User: The target is an excisionase-family DNA binding domain protein from Caldicellulosiruptor acetigenus.

Target sequence: MEIINLQKQREKIKRATYNIEEIAKLLGVSYKLASKLVHSKGFPKIQIGRRILVPKDLFWDWLKTNPEIKI

Starting nanobody, numbered sequentially: QVQLVESGGGLVQAGGSLRLSCAASGRTDSINAMGWFRQAPGKERDIVAAIIRYIDITYYADSVKGRFTISRDNAKNTVYLQMNSLKPEDTAVYYCNAIHSDKPIGLVELSWGQGTQVTVSS

A model of the two together, with the target as the first chain:
């Protein structure tokens, strides 16, 4: 039961968040530049240990209010 | 420069279907993702669906999952939104958008179409 619940929680987080590589592909920039953007102050992120995850809904809300981005 | 032209909007009864199209022109090789936002009267423009150009990674807002399908035709530089099981709350102006970049300088920009009206009557 506990192992199944943990896997369901991890799957929900995976479906609800982008990782840095996915952000790079969405924005059409290198991983290095995407990482720089995601780590910047004001960018919507959740840090879980060493992992940085970007809630999908917050990314799209952020993007529509930032129509020109210089990284 | 990237230009986006939407088509396919209209008036439809609840439960019906519509297919929106968005044709991109200009510097289309700079486009990395395309998608659809919608804006109902008195509301902000909100994400509906998006697709990454070169791989089959899609996004759908929770309110449209299972009813809407985004797809692309790379040869025509066109994305489509198939909207099934339409509800009155889907009534909005639907805007195509594109995310495009100048990779050497790290500049990322959004482009928007003019919008197409979708009206779902009960």
């Amino acid at each position: 039961m506990e192992i199944i619940n943990l896997q369901k929680q991890r799957e929900k987080i995976k479906r609800a968040t982008y990782n840095i590589e996915e952000i790079a592909k969405l924005l059409g920039v290198s991983y290095k530049l995407a990482s720089k953007l995601v780590h910047s102050k004001g960018f919507p992120k959740i840090q879980i240990g060493r992992r940085i995850l970007v809630p999908k809904d917050l990314f799209w809300d952020w993007l529509k209010t930032n129509p020109e981005i210089k990284i | 420069q990237v230009q986006l032209v939407e088509s396919g909007g209209g008036l439809v009864q609840a439960g019906g279907s519509l297919r929106l199209s968005c044709a991109a022109s200009g510097r289309t090789d700079s486009i990395n993702a395309m998608g659809w936002f919608r804006q109902a009267p008195g509301k902000e423009r909100d994400i509906v669906a998006a697709i990454i150009r070169y791989i089959d990674i899609t996004y759908y807002a929770d309110s449209v999952k299972g009813r809407f399908t985004i797809s692309r035709d790379n040869a025509k530089n066109t994305v489509y939104l198939q909207m099934n099981s339409l509800k009155p709350e889907d009534t909005a102006v639907y805007y195509c958008n594109a995310i495009h970049s100048d990779k050497p300088i790290g500049l990322v920009e959004l482009s928007w179409g003019q919008g197409t009206q979708v009206t779902v009557s009960s």

Every structure and binding outcome here is predicted by computation, and none is measured.

What does Y54E+I99V do to the nanobody?

Model: Predicted affinity rises. In CDR2, Tyr54 has no consistent partner, whereas Glu54 lies against the target's Lys25. In CDR3, the smaller Val99 trades the target's Leu63 for Leu26, keeping Leu27 and Trp60, and CDR1's Asn32 gains a hydrogen bond to the target's Leu27 backbone. Either edit could be responsible, and both carry forward.

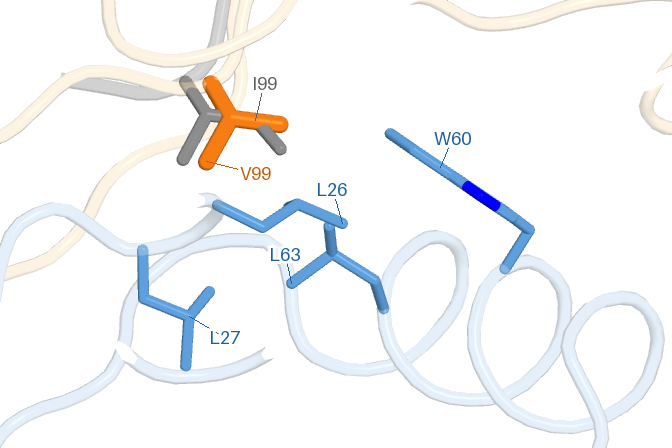
I99V beside target Leu26, Leu27, Trp60 and Leu63, with the old side chain gray, the new one orange and target residues blue. In every panel, a dashed line is a polar contact in that particular model; the text follows the consensus of the predictions, so the two can differ.

User: What about V108R+E109R in CDR3?

Model: The modelled interaction gets much weaker. Val108 touches the target's Leu27 and Ile69 and pairs with the Ile69 backbone, all of which Arg108 gives up. Arg109 removes a like charge near the target's Glu68 but settles against Pro67 and Ile69. Putting a charge in valine's hydrophobic site may be the problem, though the edits aren't separated.

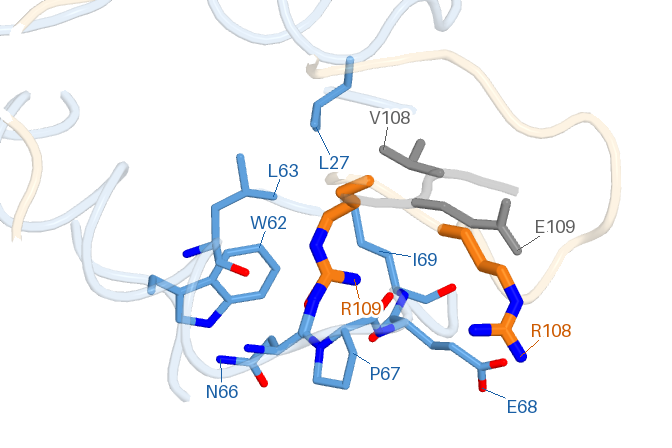
V108R+E109R with target Leu27, Pro67, Glu68 and Ile69.

User: And I55F+L110H?

Model: This is a far poorer predicted binder. CDR2's Phe55 only grazes the target's Lys25, where isoleucine sits snugly. CDR3's His110 still meets the target's Leu63 and Pro67, but exchanges leucine's backbone pairing with Pro67 for hydrogen bonds to the Leu63 and Asn66 backbones. Either change could be costly.

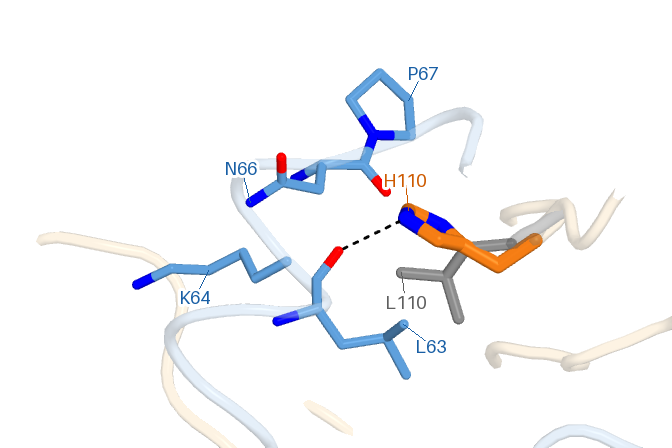
L110H with target Leu63, Asn66 and Pro67.

User: How does N32R fare?

Model: Predicted affinity falls. Arg32 still touches the target's Leu27 and Gly28, but loses the hydrogen bond to the Leu27 backbone. Asparagine's short amide probably suits that spot better than a long, charged side chain.

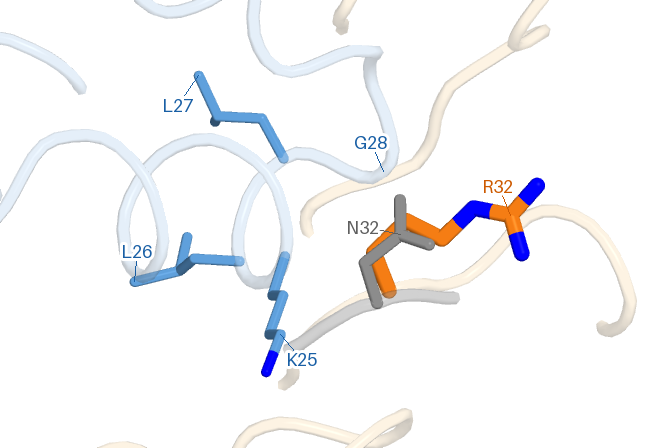
N32R beside target Leu27 and Gly28.

User: What happens with L110A?

Model: The modelled interaction weakens sharply. Ala110 keeps the backbone pairing with the target's Pro67, yet is too short to rest against Leu63 and Pro67 as leucine does. That suggests the hydrophobic side chain itself matters.

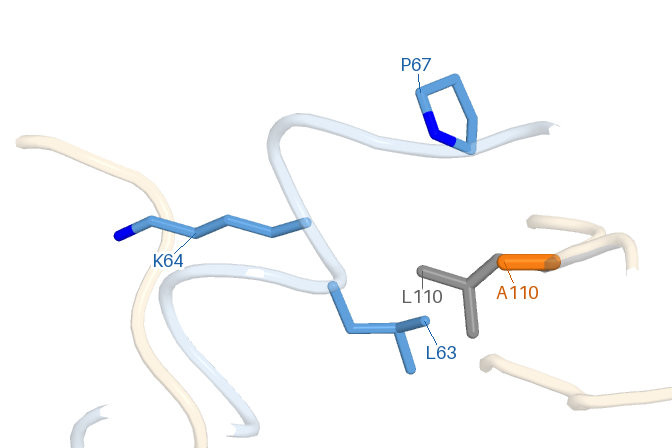
L110A with target Leu63 and Pro67.

User: And N32I+G106L?

Model: Predicted affinity drops steeply, and the complex cannot be placed reliably. Isoleucine lacks the amide with which Asn32 bonds to the target's Leu27. Leucine adds bulk in CDR3 where Gly106 pairs with the target's Ile71 backbone. Both are plausible causes.

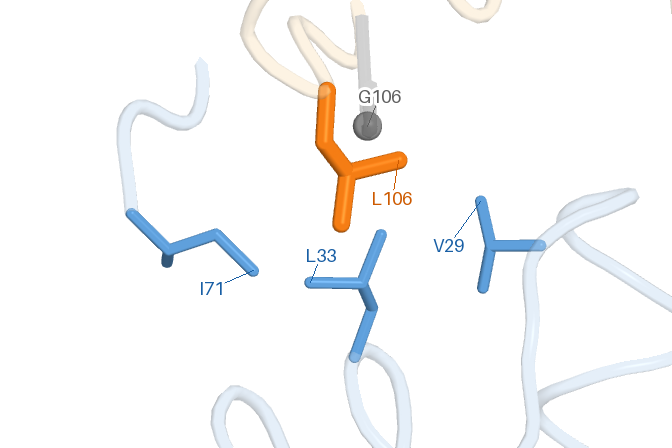
G106L near target Val29, Leu33 and Ile71.

User: What does L110Y do?

Model: It makes a much poorer predicted binder, with no dependable arrangement to inspect. Tyrosine may be too large or polar for leucine's place against the target's Leu63 and Pro67.

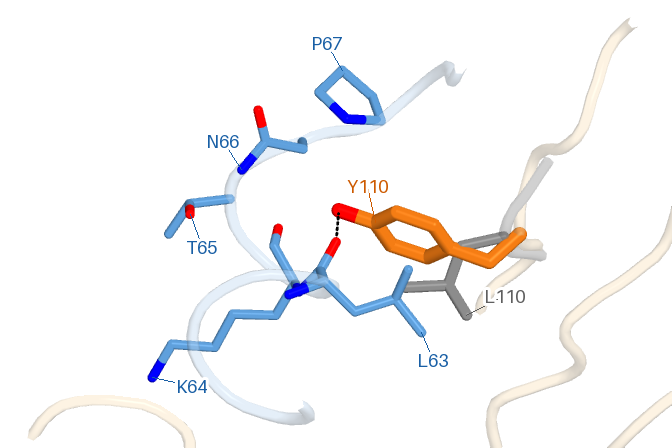
L110Y near target Leu63 and Pro67.

User: How about E109D?

Model: The modelled interaction gets weaker. Like glutamate, Asp109 holds a negative charge near the target's Glu68, so any repulsion remains. The contacts don't explain why the shorter acid does worse.

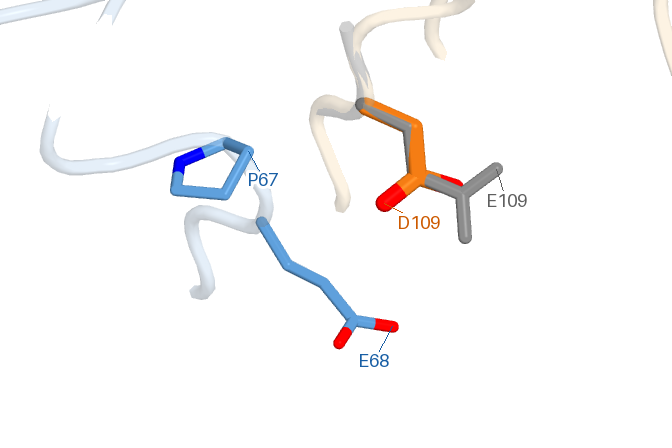
E109D beside target Pro67 and Glu68.

User: And V108M?

Model: Predicted affinity falls a long way, and the binding geometry becomes uncertain. Methionine is hydrophobic too, so the site between the target's Leu27 and Ile69 seems to need valine's compact, branched shape, which also favors strand-like backbone pairing.

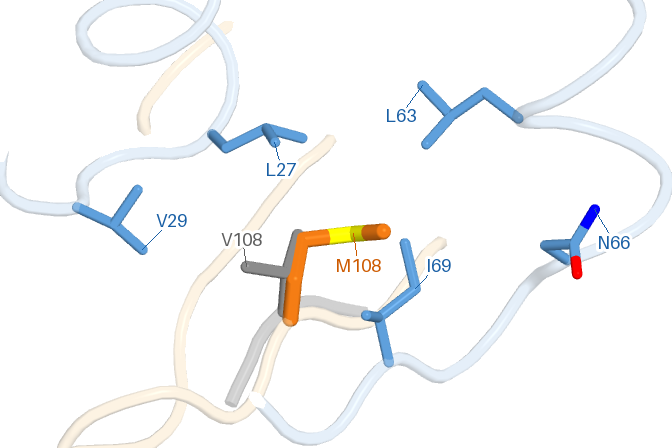
V108M near target Leu27 and Ile69.

User: What comes of S101T in CDR3?

Model: This variant is a better predicted binder and becomes the best design so far. Ser101 hydrogen-bonds to the target's backbone at Leu27 and Gly28, while Thr101 keeps only the Leu27 bond. The added methyl might steady the loop, but the contacts don't account for the gain.

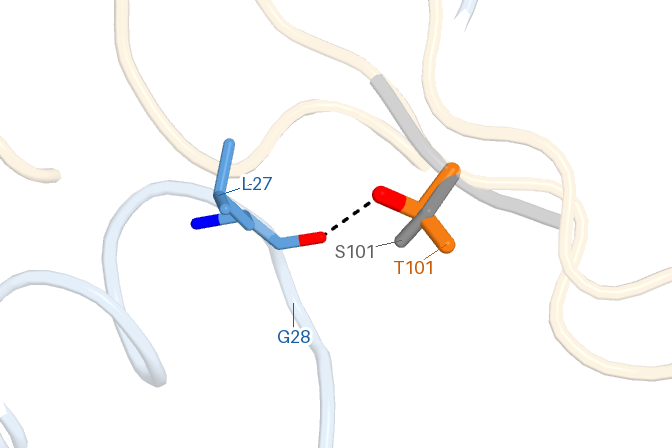
S101T beside target Leu27 and Gly28.

User: What about L107V, also in CDR3?

Model: Predicted affinity falls. Leu107 only brushes the target's Glu68, Ile69 and Lys70, and valine sits closer to Glu68. Elsewhere, the binder's Val99 loses the target's Leu27, and framework Glu44 approaches the target's similarly charged Asp61, so the cost may be indirect.

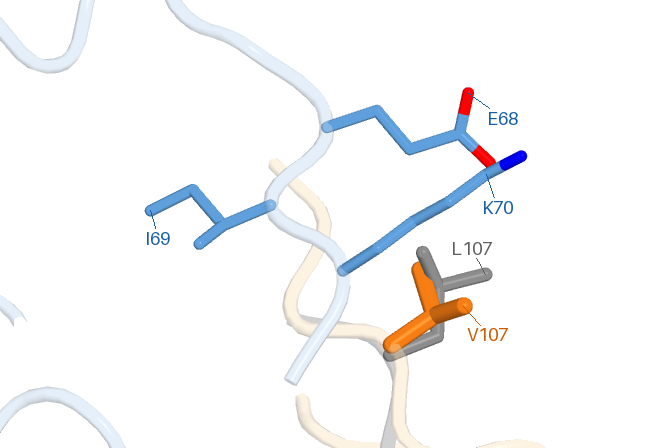
L107V with target Glu68, Ile69 and Lys70.

User: And I55A+T101V?

Model: The modelled interaction gets far weaker. Ala55 loses isoleucine's hold on the target's Lys25. Val101 touches the target's Gly28 but has no hydroxyl to bond with the Leu27 backbone, and the binder's Asn32 loses its bond there too. These losses can't be weighed separately.

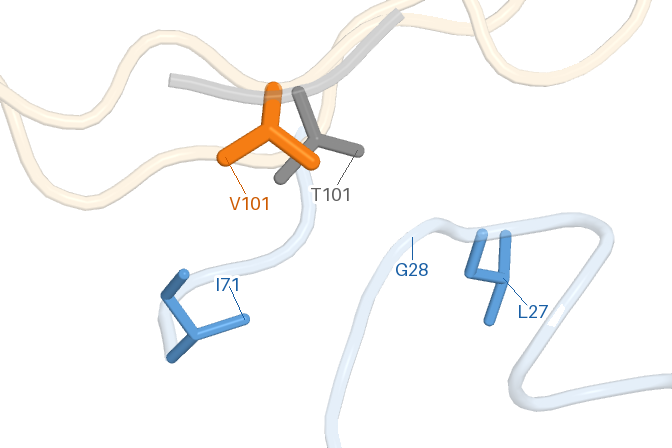
T101V with target Leu27 and Gly28.

User: How does R53L+E109R do?

Model: Predicted affinity rises, and both edits join the best design so far. CDR2's residue 53 has no consistent partner as arginine or leucine. Arg109 turns a like-charge encounter with the target's Glu68 into a salt bridge, a likely contributor, though R53L isn't ruled out. This also points to V108R as the trouble in the earlier pairing with E109R.

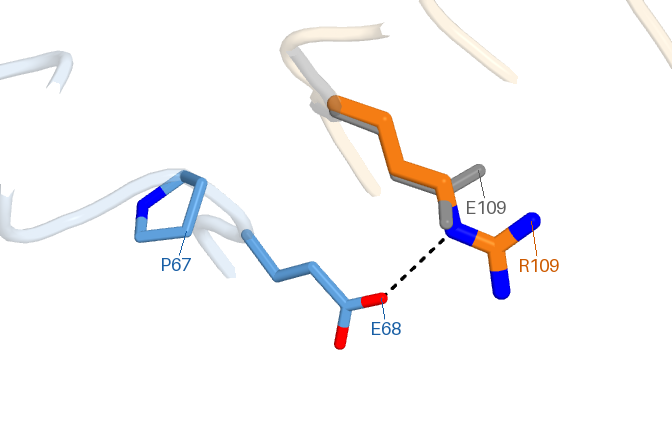
E109R beside target Pro67 and Glu68.

User: What about N32M+Y59E?

Model: The result is a much poorer predicted binder. Met32 touches the target's Leu27 and Gly28 but forfeits the hydrogen bond. In CDR2, Glu59 gives up tyrosine's contact with the target's Asp57, reaches Tyr18 and forms a salt bridge with Lys56, while the binder's Ile52 loses the target's Glu22 and Lys25. The new bridge apparently cannot offset the losses.

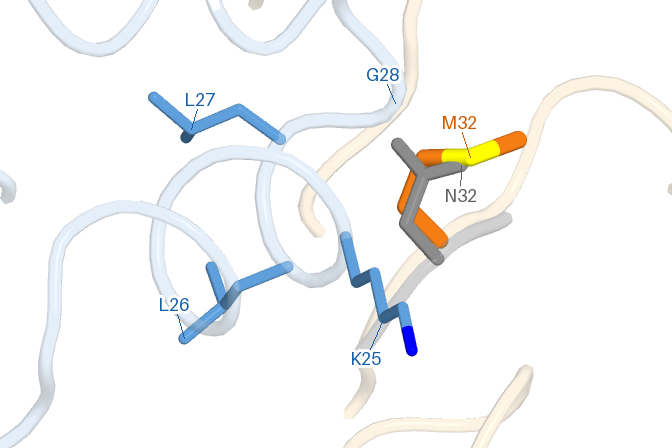
N32M with target Leu26, Leu27 and Gly28.

User: And I57S+L107V?

Model: Predicted affinity is about unchanged, so neither edit is kept. CDR2's Ser57 only skims the target's Glu22, where isoleucine makes firmer contact, and neighboring Thr58 loses its hydrogen bond with the target's Lys56. Residue 107 meets the target's Glu68 either way. The contacts leave unclear why L107V costs something earlier but this pair doesn't.

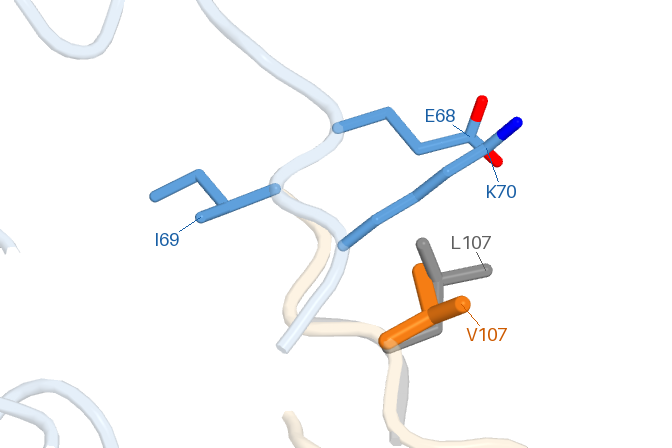
L107V with target Glu68, Ile69 and Lys70.

User: What does N32W+K103R do?

Model: The modelled interaction gets much weaker, leaving no trustworthy placement. CDR3's Lys103 has only a glancing contact with the target's Gly28, and arginine keeps its charge. A bulky tryptophan replacing Asn32 against the target's Leu26 and Leu27 is the likelier cause, but that is an inference.

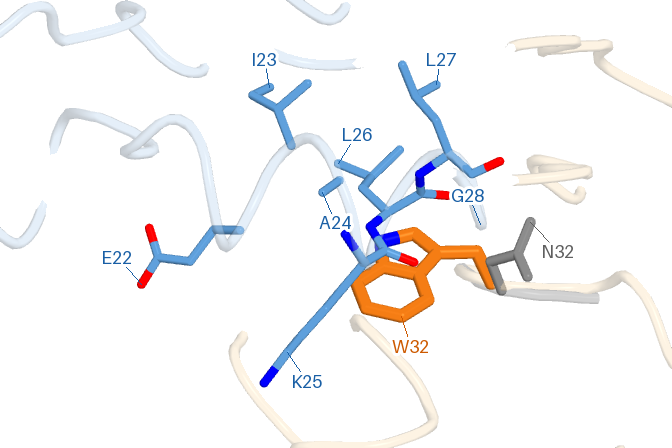
N32W, with the variant laid onto the earlier design's pose, near target Leu26, Leu27 and Gly28.

User: And I57L+T58S?

Model: Predicted affinity stays roughly level, and the edits are left out. Leu57 keeps the target's Glu22 and adds Tyr18, while Ser58 loses threonine's hydrogen bond with the target's Lys56. This stretch of CDR2 seems tolerant, unless the changes cancel.

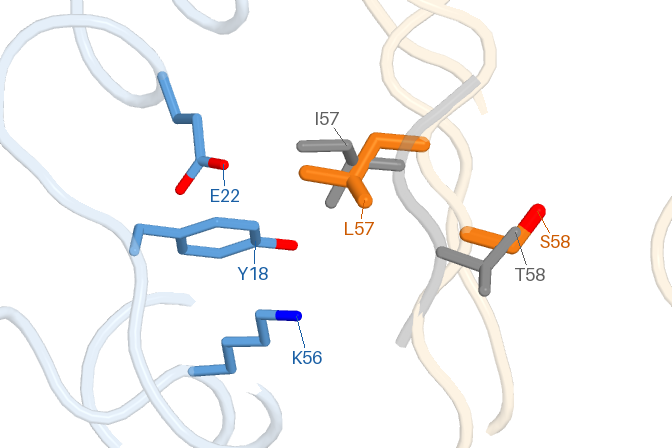
I57L+T58S with target Tyr18, Glu22 and Lys56.

User: Which design comes out best overall?

Model: The one carrying R53L+Y54E+I99V+S101T+E109R, a far better predicted binder than the start, with a confidently modelled interface.

Its sequence: QVQLVESGGGLVQAGGSLRLSCAASGRTDSINAMGWFRQAPGKERDIVAAIILEIDITYYADSVKGRFTISRDNAKNTVYLQMNSLKPEDTAVYYCNAVHTDKPIGLVRLSWGQGTQVTVSS

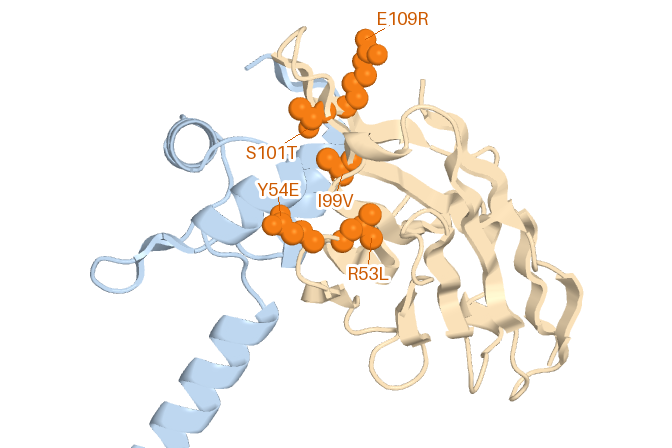
The final complex, with the target pale blue, the binder pale orange and side chains that differ from the start as orange spheres.

User: What does this target want from a binder?

Model: The predictions favor well-fitted hydrophobic side chains against the target's Leu26, Leu27, Trp60 and Leu63, supplied by the binder's Val99, Val108 and Leu110. The binder's Phe37, Ile47 and Ala50 also cover Trp60, and its Glu44 pairs with Lys64, though these go unedited. CDR3's Gly106, Val108 and Leu110 hydrogen-bond backbone to backbone with the target's Ile71, Ile69 and Pro67.

Small polar side chains, Asn32 and Thr101, suit the target's Leu27 backbone. The favored design also sets Arg109 against the target's Glu68, and Glu54 and Ile55 against Lys25, although the evidence for these comes from paired edits. Binder positions 57 and 58 look more forgiving.

The predictions argue against long side chains at 108, shrinking or enlarging Leu110, and replacing Asn32. They also disfavor giving up close hydrophobic fit or hydrogen bonds to the target's Leu27 backbone, even in variants that gain a salt bridge elsewhere.